User: The target is a polymorphic toxin type 35 domain-containing protein from Corynebacterium macginleyi, possibly just one domain of it, and the binder is a 79-residue minibinder.

Target sequence: MCPLSGGRALLARIGLRAAVNQFGKAQVKKAAKSYLLRQNANKWGHIMAPKHCWSKVGAKSKEQIADLLGRAMAEGHHSDHGSQARKAEWSYQGRTITATYNKNGGQISDGWVNKIGGKC

Starting binder: NMTKDEKKFLEVLKAAYVILKEAKKEKNKEEIEELKEGFLFLQLEYAIGYLVGSNELKKEYEEVKKKIEKVIEESEEEQ

In silico complex, binder last:
């Protein structure tokens, strides 16, 4: 009998399963934000274009937008976005935030807030 | 060689493998599906954050990933 086995029993498989899921989501959010903040001015010019409607969710800076896109990656609904990309769609403040990423490498390519009636 | 974050990621991935084997042994389909979701997020974390990480992490990741995929495949073949 090992006295340390009692401590591991207290972590119970149910708790460990929940911890795995929460760790994965937290780390995706962190990694996505870090990746985006390292991107060049050309990529950010595209993401921040006025047609992408970031002002409608109160986001003005690269930091704010990267945070929201990381949250979309962690909490959003993921689906195919063409043959080579996927997207994550996340409801926030009455809008849908979309992040797109490479299916194979996970690199985030773009992101936007939806238009309503063809307008921000 | 591996960073603290890389070591923690691998530790969590290995834990997921262990509890997935337990869930398969018990034929707990709902738990298996929940663990598959956690595994997908771990794969996405690797792809975004560690693709250019240490060679040691890459090797260990691929080994554990293969083991997890085999357990999932076997559980689907049994039912």
């Amino acid at each position: 009998m090992c006295p340390l086995s009692g401590g591991r029993a207290l972590l119970a498989r149910i708790g460990l399963r929940a911890a795995v899921n929460q760790f994965g989501k937290a780390q995706v959010k962190k990694a996505a934000k870090s990746y985006l903040l390292r991107q060049n001015a050309n990529k950010w010019g595209h993401i921040m274009a006025p047609k992408h409607c970031w002002s409608k969710v109160g986001a003005k800076s690269k930091e704010q937008i990267a945070d929201l896109l990381g949250r979309a990656m962690a909490e959003g609904h993921h689906s195919d976005h063409g043959s080579q990309a996927r997207k994550a769609e996340w409801s926030y403040q009455g809008r849908t935030i979309t992040a797109t990423y490479n299916k194979n490498g996970g690199q985030i390519s773009d992101g936007w807030v939806n238009k309503i009636g063809g307008k921000c | 060689n591996m960073t603290k974050d890389e070591k923690k990621f691998l530790e969590v991935l290995k834990a997921a493998y262990v509890i997935l084997k337990e869930a398969k042994k018990e034929k707990n389909k709902e738990e298996i599906e929940e663990l598959k979701e956690g595994f997908l997020f771990l794969q996405l974390e690797y792809a975004i954050g560690y693709l250019v990480g240490s060679n040691e992490l890459k090797k260990e990741y691929e080994e554990v990933k293969k083991k997890i995929e085999k357990v999932i495949e076997e559980s689907e073949e049994e039912q």

What is the site like?

Advisor: It is mostly helical. The target offers charged R13, R17 and K25, nonpolar L16, V20, F23, V28 and A31, and nearby strand and loop residues such as Y101 and G106. The binder meets it with its first two helices. All structures and binding outcomes here are computational estimates, and none has been measured.

User: What happens with A15L and F41Y together?

Advisor: Binder A15, in the first helix, touches target L16, while F41, in the second, rests against target G24, K25 and A74. Predicted binding is improved, and this variant becomes the current lead. L15 also reaches target V20. Y41 takes up a contact with target V28 that binder L44 loses, and hydrogen bonds to the target's A74 backbone. Either mutation, or both, could be responsible.

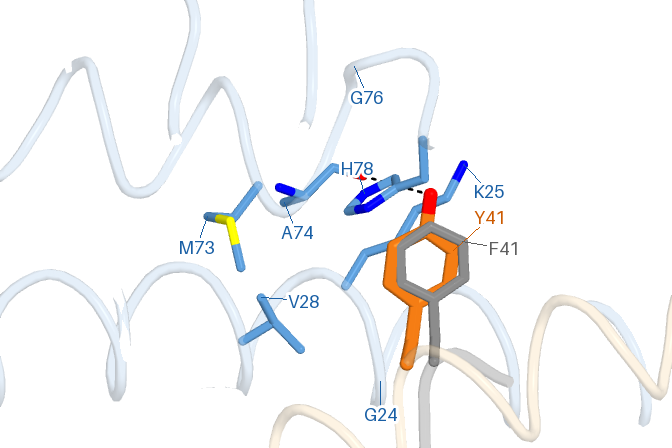
F41Y, old side chain in gray and new in orange, with target residues including G24, K25, V28 and A74 in blue. Throughout, dashed lines are the polar contacts of just the one model drawn; the text goes by what most predictions agree on, which may be fewer bonds.

User: What about Y41W?

Advisor: Binder Y41 lies against target G24, K25, V28 and A74, bonding to the A74 backbone. Tryptophan is predicted to diminish binding, so tyrosine stays. The larger ring keeps those neighbors but lacks the hydrogen bond, suggesting that the hydroxyl matters more than extra bulk.

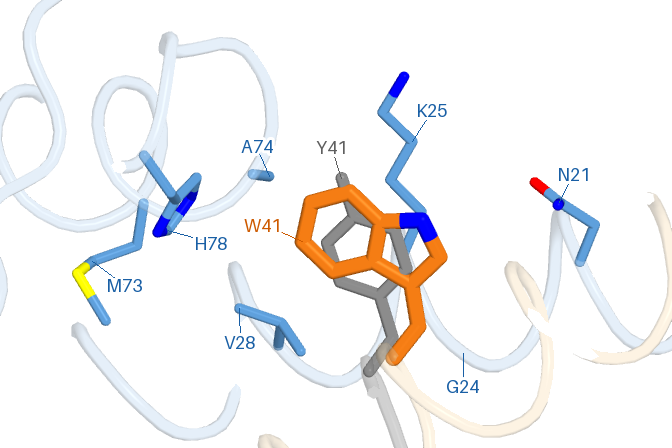
Y41W among target G24, K25, V28 and A74.

User: And E37Y?

Advisor: Binder E37, in the second helix, only grazes target K25. Predicted binding is greatly reduced, and the variant has no reliable placement on the target. So faint a contact hardly explains this, though a negative charge near the lysine may help.

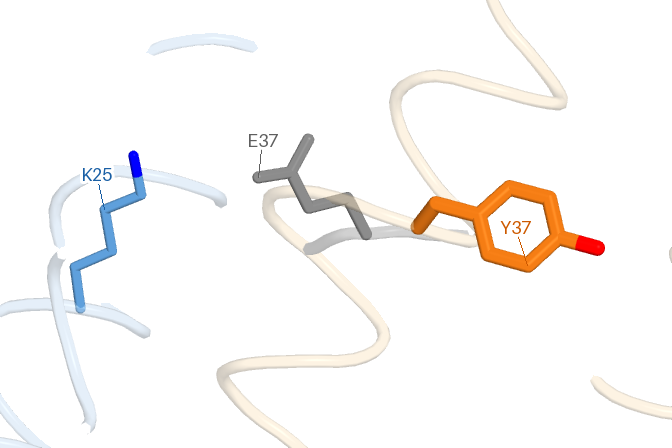
E37Y beside target K25, overlaid on the earlier design's pose.

User: How do E31K and L44F fare together?

Advisor: In the second helix, binder E31 forms salt bridges with target R13 and R17, and L44 sits against target M73 and Y101. The pair is predicted to diminish binding sharply, leaving the pose uncertain. Lysine may repel the arginines and phenylalanine may crowd its neighbors, but their effects cannot be separated.

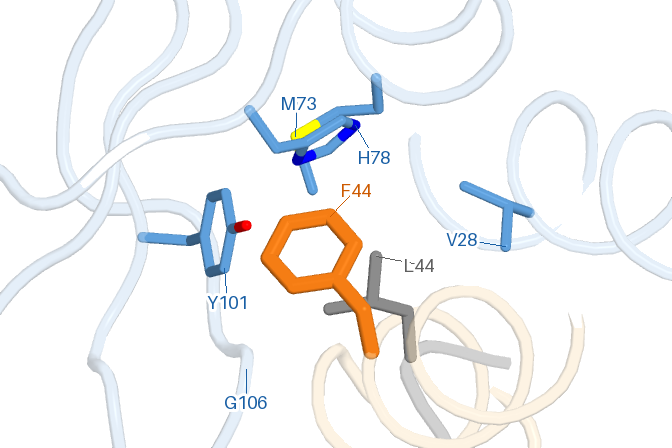
L44F near target M73 and Y101, overlaid on the earlier design's pose.

User: What does L15M do?

Advisor: Binder L15 contacts target L16 and V20. Predicted binding is essentially unchanged, and the current lead keeps leucine. Methionine covers the same residues, so either flexible, nonpolar side chain seems to suit this patch.

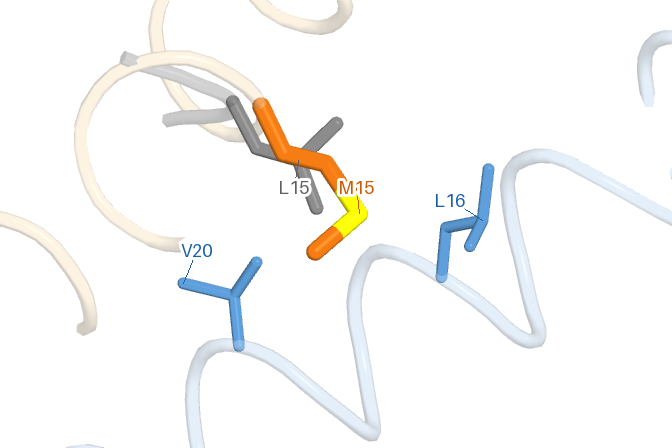
L15M next to target L16 and V20.

User: Suppose E34N is combined with I48P?

Advisor: Both are in the second helix, where binder E34 makes a salt bridge with target R17, and I48 meets target A31, A32 and Y35. Predicted binding is strongly reduced, with no dependable pose. Asparagine removes the charge and proline tends to disrupt helices, so either could contribute.

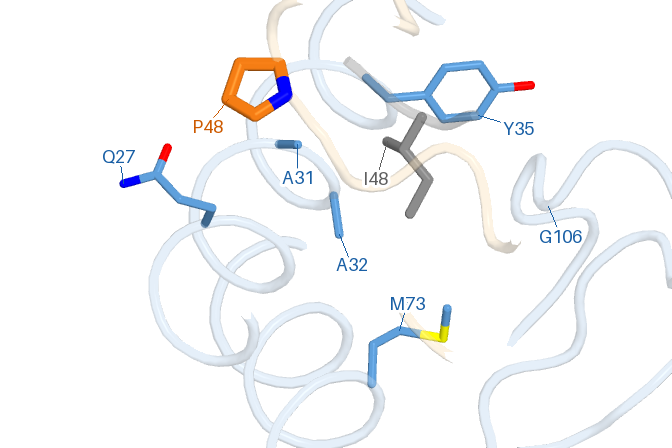
I48P near target A31, A32 and Y35, overlaid on the earlier design's pose.

User: What about E31Y?

Advisor: Binder E31 pairs with target R13 and R17. Tyrosine is predicted to diminish binding severely, and the complex cannot be modelled with confidence. A neutral ring cannot form salt bridges, so this position probably needs its negative charge.

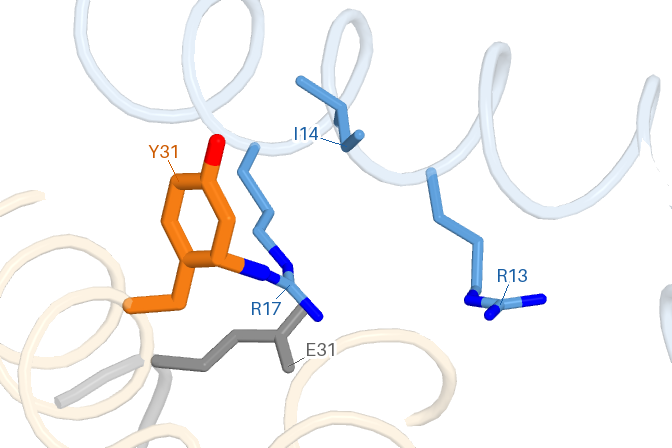
E31Y with target R13, I14 and R17.

User: And L40Y with I48W?

Advisor: Binder L40, in the second helix, leans on target H78, and I48 on target A31, A32 and Y35. Predicted binding is greatly reduced. Yet Y40 adds a hydrogen bond to target Y101, and W48 spreads onto target V28, M73, G106 and I108, bonding to the G106 backbone. Binder L44 does lose target Y101. The contacts do not explain the drop, though the bulky rings may strain the fit.

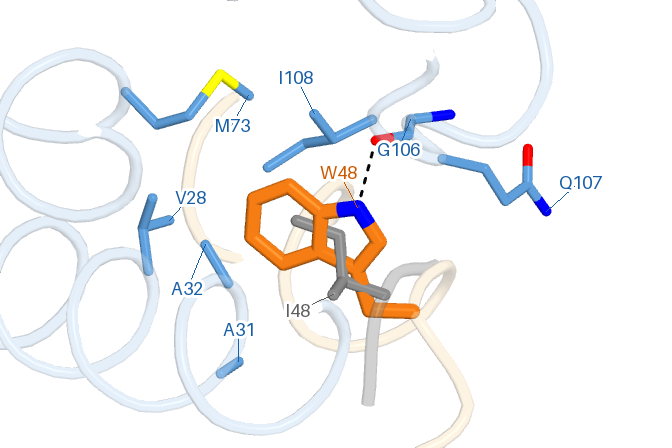
I48W among target V28, A31, A32, M73, G106 and I108.

User: How about L40I plus L42Q?

Advisor: Binder L40 touches target H78, and L42, on the same helix, touches target F23. Together the mutations are predicted to diminish binding markedly, and no trustworthy pose emerges. Isoleucine's branching may fit poorly, or polar glutamine may be a poor partner for the phenyl ring.

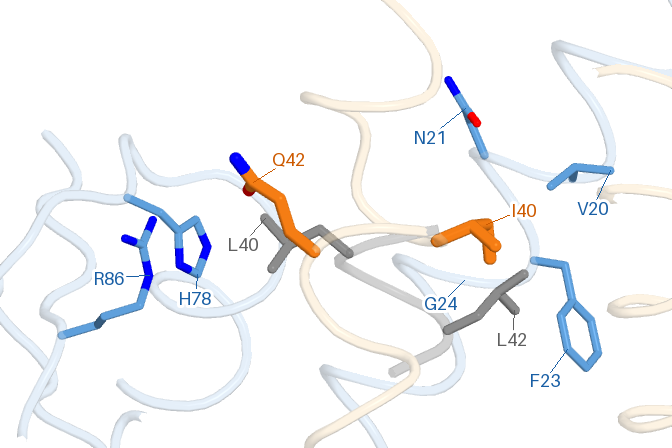
L40I and L42Q near target H78 and F23, overlaid on the earlier design's pose.

User: What comes of A16V and L44V?

Advisor: Binder A16, in the first helix, brushes target V20, while L44 contacts target M73 and Y101. Predicted binding is much reduced, and the binder's placement becomes doubtful. Valine could be too wide at 16 or too short at 44, and it favors helices less than either original residue.

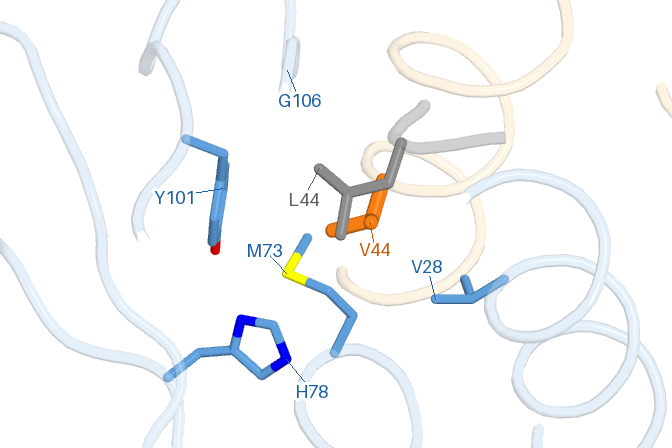
L44V with target V28, M73 and Y101.

User: And E34L?

Advisor: Binder E34 lies along target R17 and pairs with its charge. Leucine is predicted to diminish binding steeply, without a convincing pose. It offers nonpolar surface but no salt bridge, which points to the charge as important, consistent with the variant containing E34N.

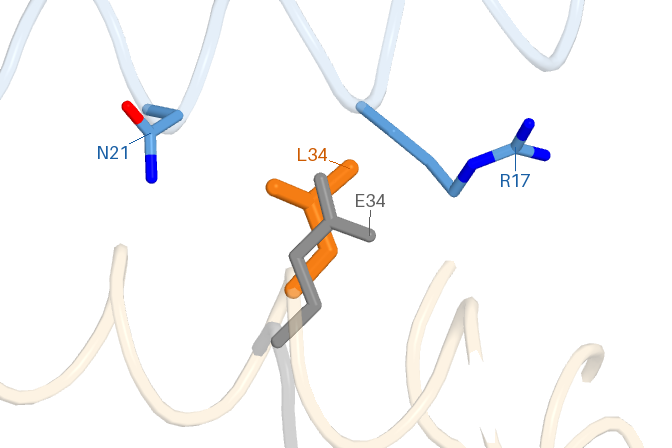
E34L beside target R17 and N21.

User: What does L51E do?

Advisor: Binder L51, in a loop, makes only glancing contact with target Q107. This mutation is predicted to boost binding and joins the current lead. Glutamate hydrogen bonds to Q107, so a polar group probably suits this edge of the site better than leucine.

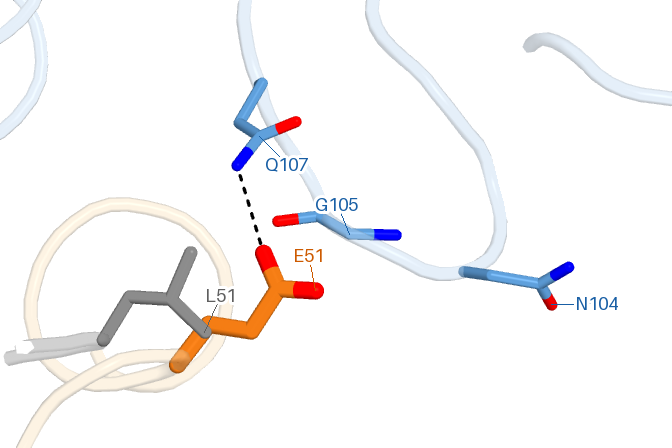
L51E near target N104, G105 and Q107.

User: What about V12E?

Advisor: Binder V12, in the first helix, nestles against target V20 and F23. Predicted binding is sharply reduced, so valine stays. Glutamate keeps F23 but loses V20, and placing a charge on this nonpolar patch is likely costly.

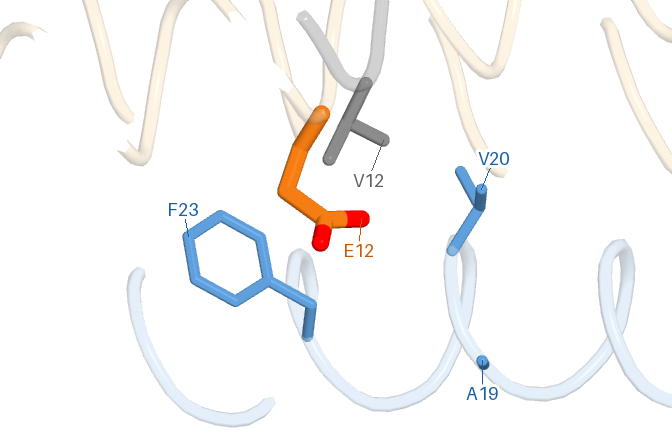
V12E with target A19, V20 and F23.

User: And L35A?

Advisor: Binder L35, in the second helix, presses against target R17. Predicted binding is improved, and the current lead takes on the alanine. A35 scarcely reaches R17, and a backbone hydrogen bond between binder E34 and target N21 disappears. These losses do not explain the gain, though the arginine may have more room beside the binder's glutamates.

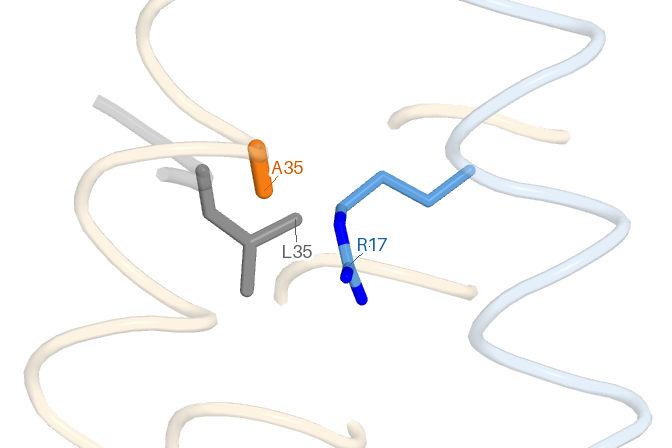
L35A beside target R17.

User: How does E37R fare?

Advisor: Binder E37 is just within reach of target K25. Arginine is predicted to diminish binding greatly and makes no lasting target contact. Repulsion from K25 is possible, but neutral tyrosine also fares badly, so losing the negative charge is the simpler shared explanation.

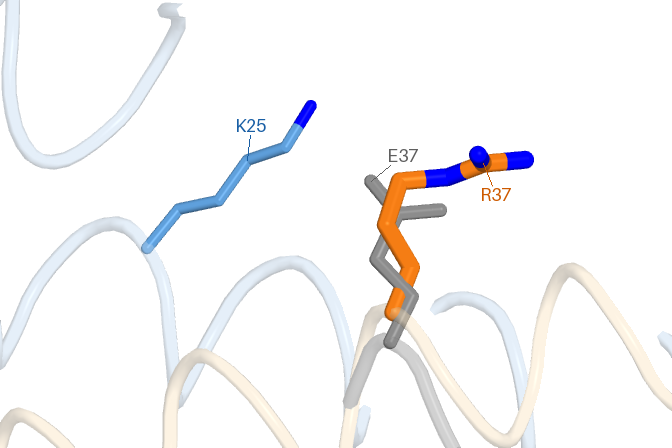
E37R near target K25.

User: What about L15I with L44F?

Advisor: Binder L15 covers target L16 and V20, and L44 meets target M73 and Y101. Predicted binding is heavily reduced, and the pose is unreliable. Both variants containing F44 do poorly, which casts suspicion on the ring, but it never appears alone, and isoleucine's branching could also interfere.

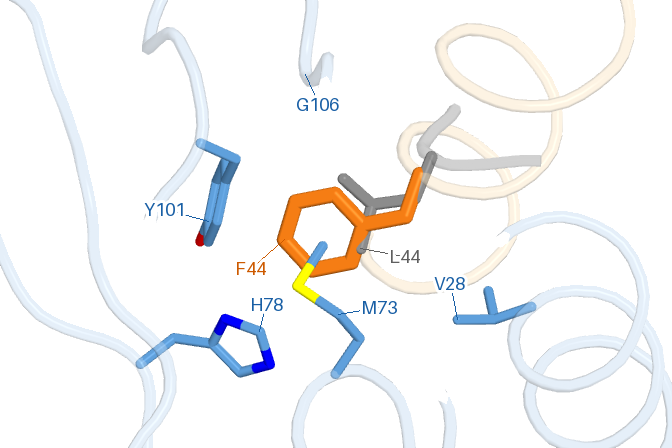
L44F among target V28, M73, H78 and Y101.

User: And E45F?

Advisor: Binder E45, in the second helix, rests on target Q27 and hydrogen bonds to it. Phenylalanine is predicted to boost binding and is carried into the current lead. The ring gives up the hydrogen bond but contacts both Q27 and target A31, so the added nonpolar packing apparently outweighs that loss.

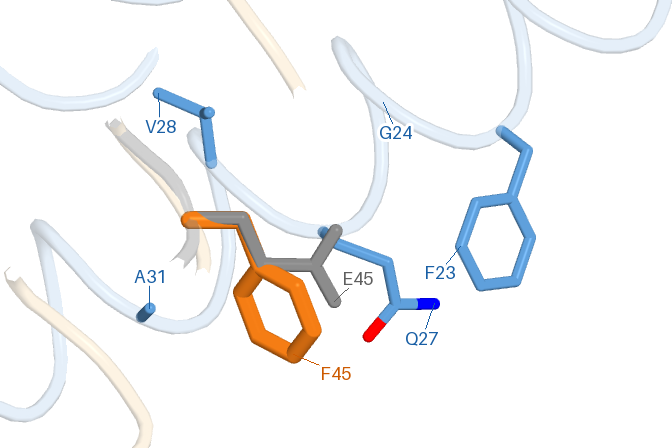
E45F with target F23, Q27 and A31.

User: What does I48L do?

Advisor: Binder I48 touches target A31, Y35 and G106. Predicted binding is about the same, so isoleucine stays. Leucine keeps A31 and Y35 and trades G106 for target A32 and I108, while binder A47 picks up G106 and F45 reaches target F23. The area seems to accept either similarly sized side chain.

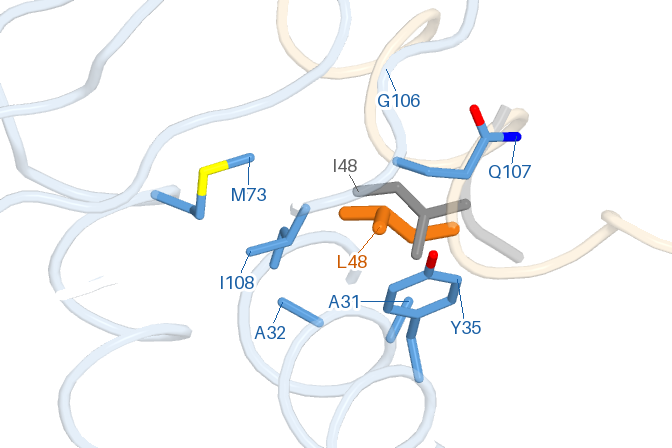
I48L among target A31, A32, Y35, G106 and I108.

User: Which design is best overall?

Advisor: The one carrying A15L, F41Y, L51E, L35A and E45F. Its predicted binding is greatly improved over the start, and its interface is modelled with confidence.

Final binder: NMTKDEKKFLEVLKLAYVILKEAKKEKNKEEIEEAKEGFLYLQLFYAIGYEVGSNELKKEYEEVKKKIEKVIEESEEEQ

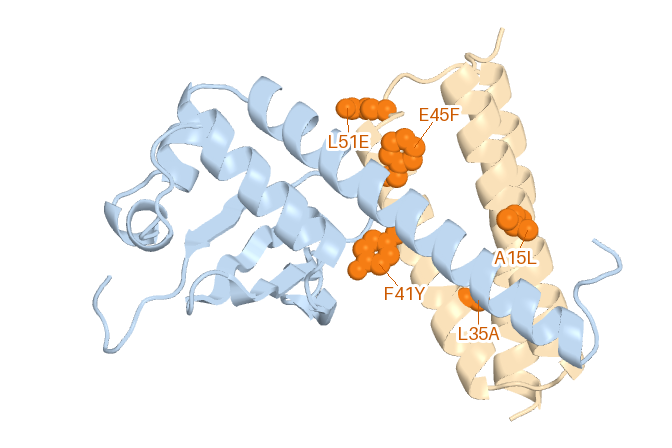
The whole final complex, with the target pale blue, the binder pale orange and side chains that differ from the start as orange spheres.

User: So what does this target want from a binder?

Advisor: The predictions favor glutamates at binder positions 31 and 34, facing target R13 and R17, and at 37, near target K25. They favor nonpolar cover for target L16, V20 and F23, with valine at binder position 12 and leucine or methionine at 15.

Along the binder's second helix, they favor a small alanine at 35, tyrosine at 41 to bond with the target's A74 backbone, phenylalanine at 45, and isoleucine or leucine at 48. Leucines at 40, 42 and 44 are sensible to keep, though the evidence comes only from paired mutations. Glutamate is favored at 51, although its bond to target Q107 is not among the final model's steady contacts.

The predictions argue against removing the negative charges at binder positions 31, 34 and 37, putting a charge at 12, or using tryptophan at 41. Proline at 48 and bulky rings at 40, 44 and 48 are also suspect, even where they add contacts.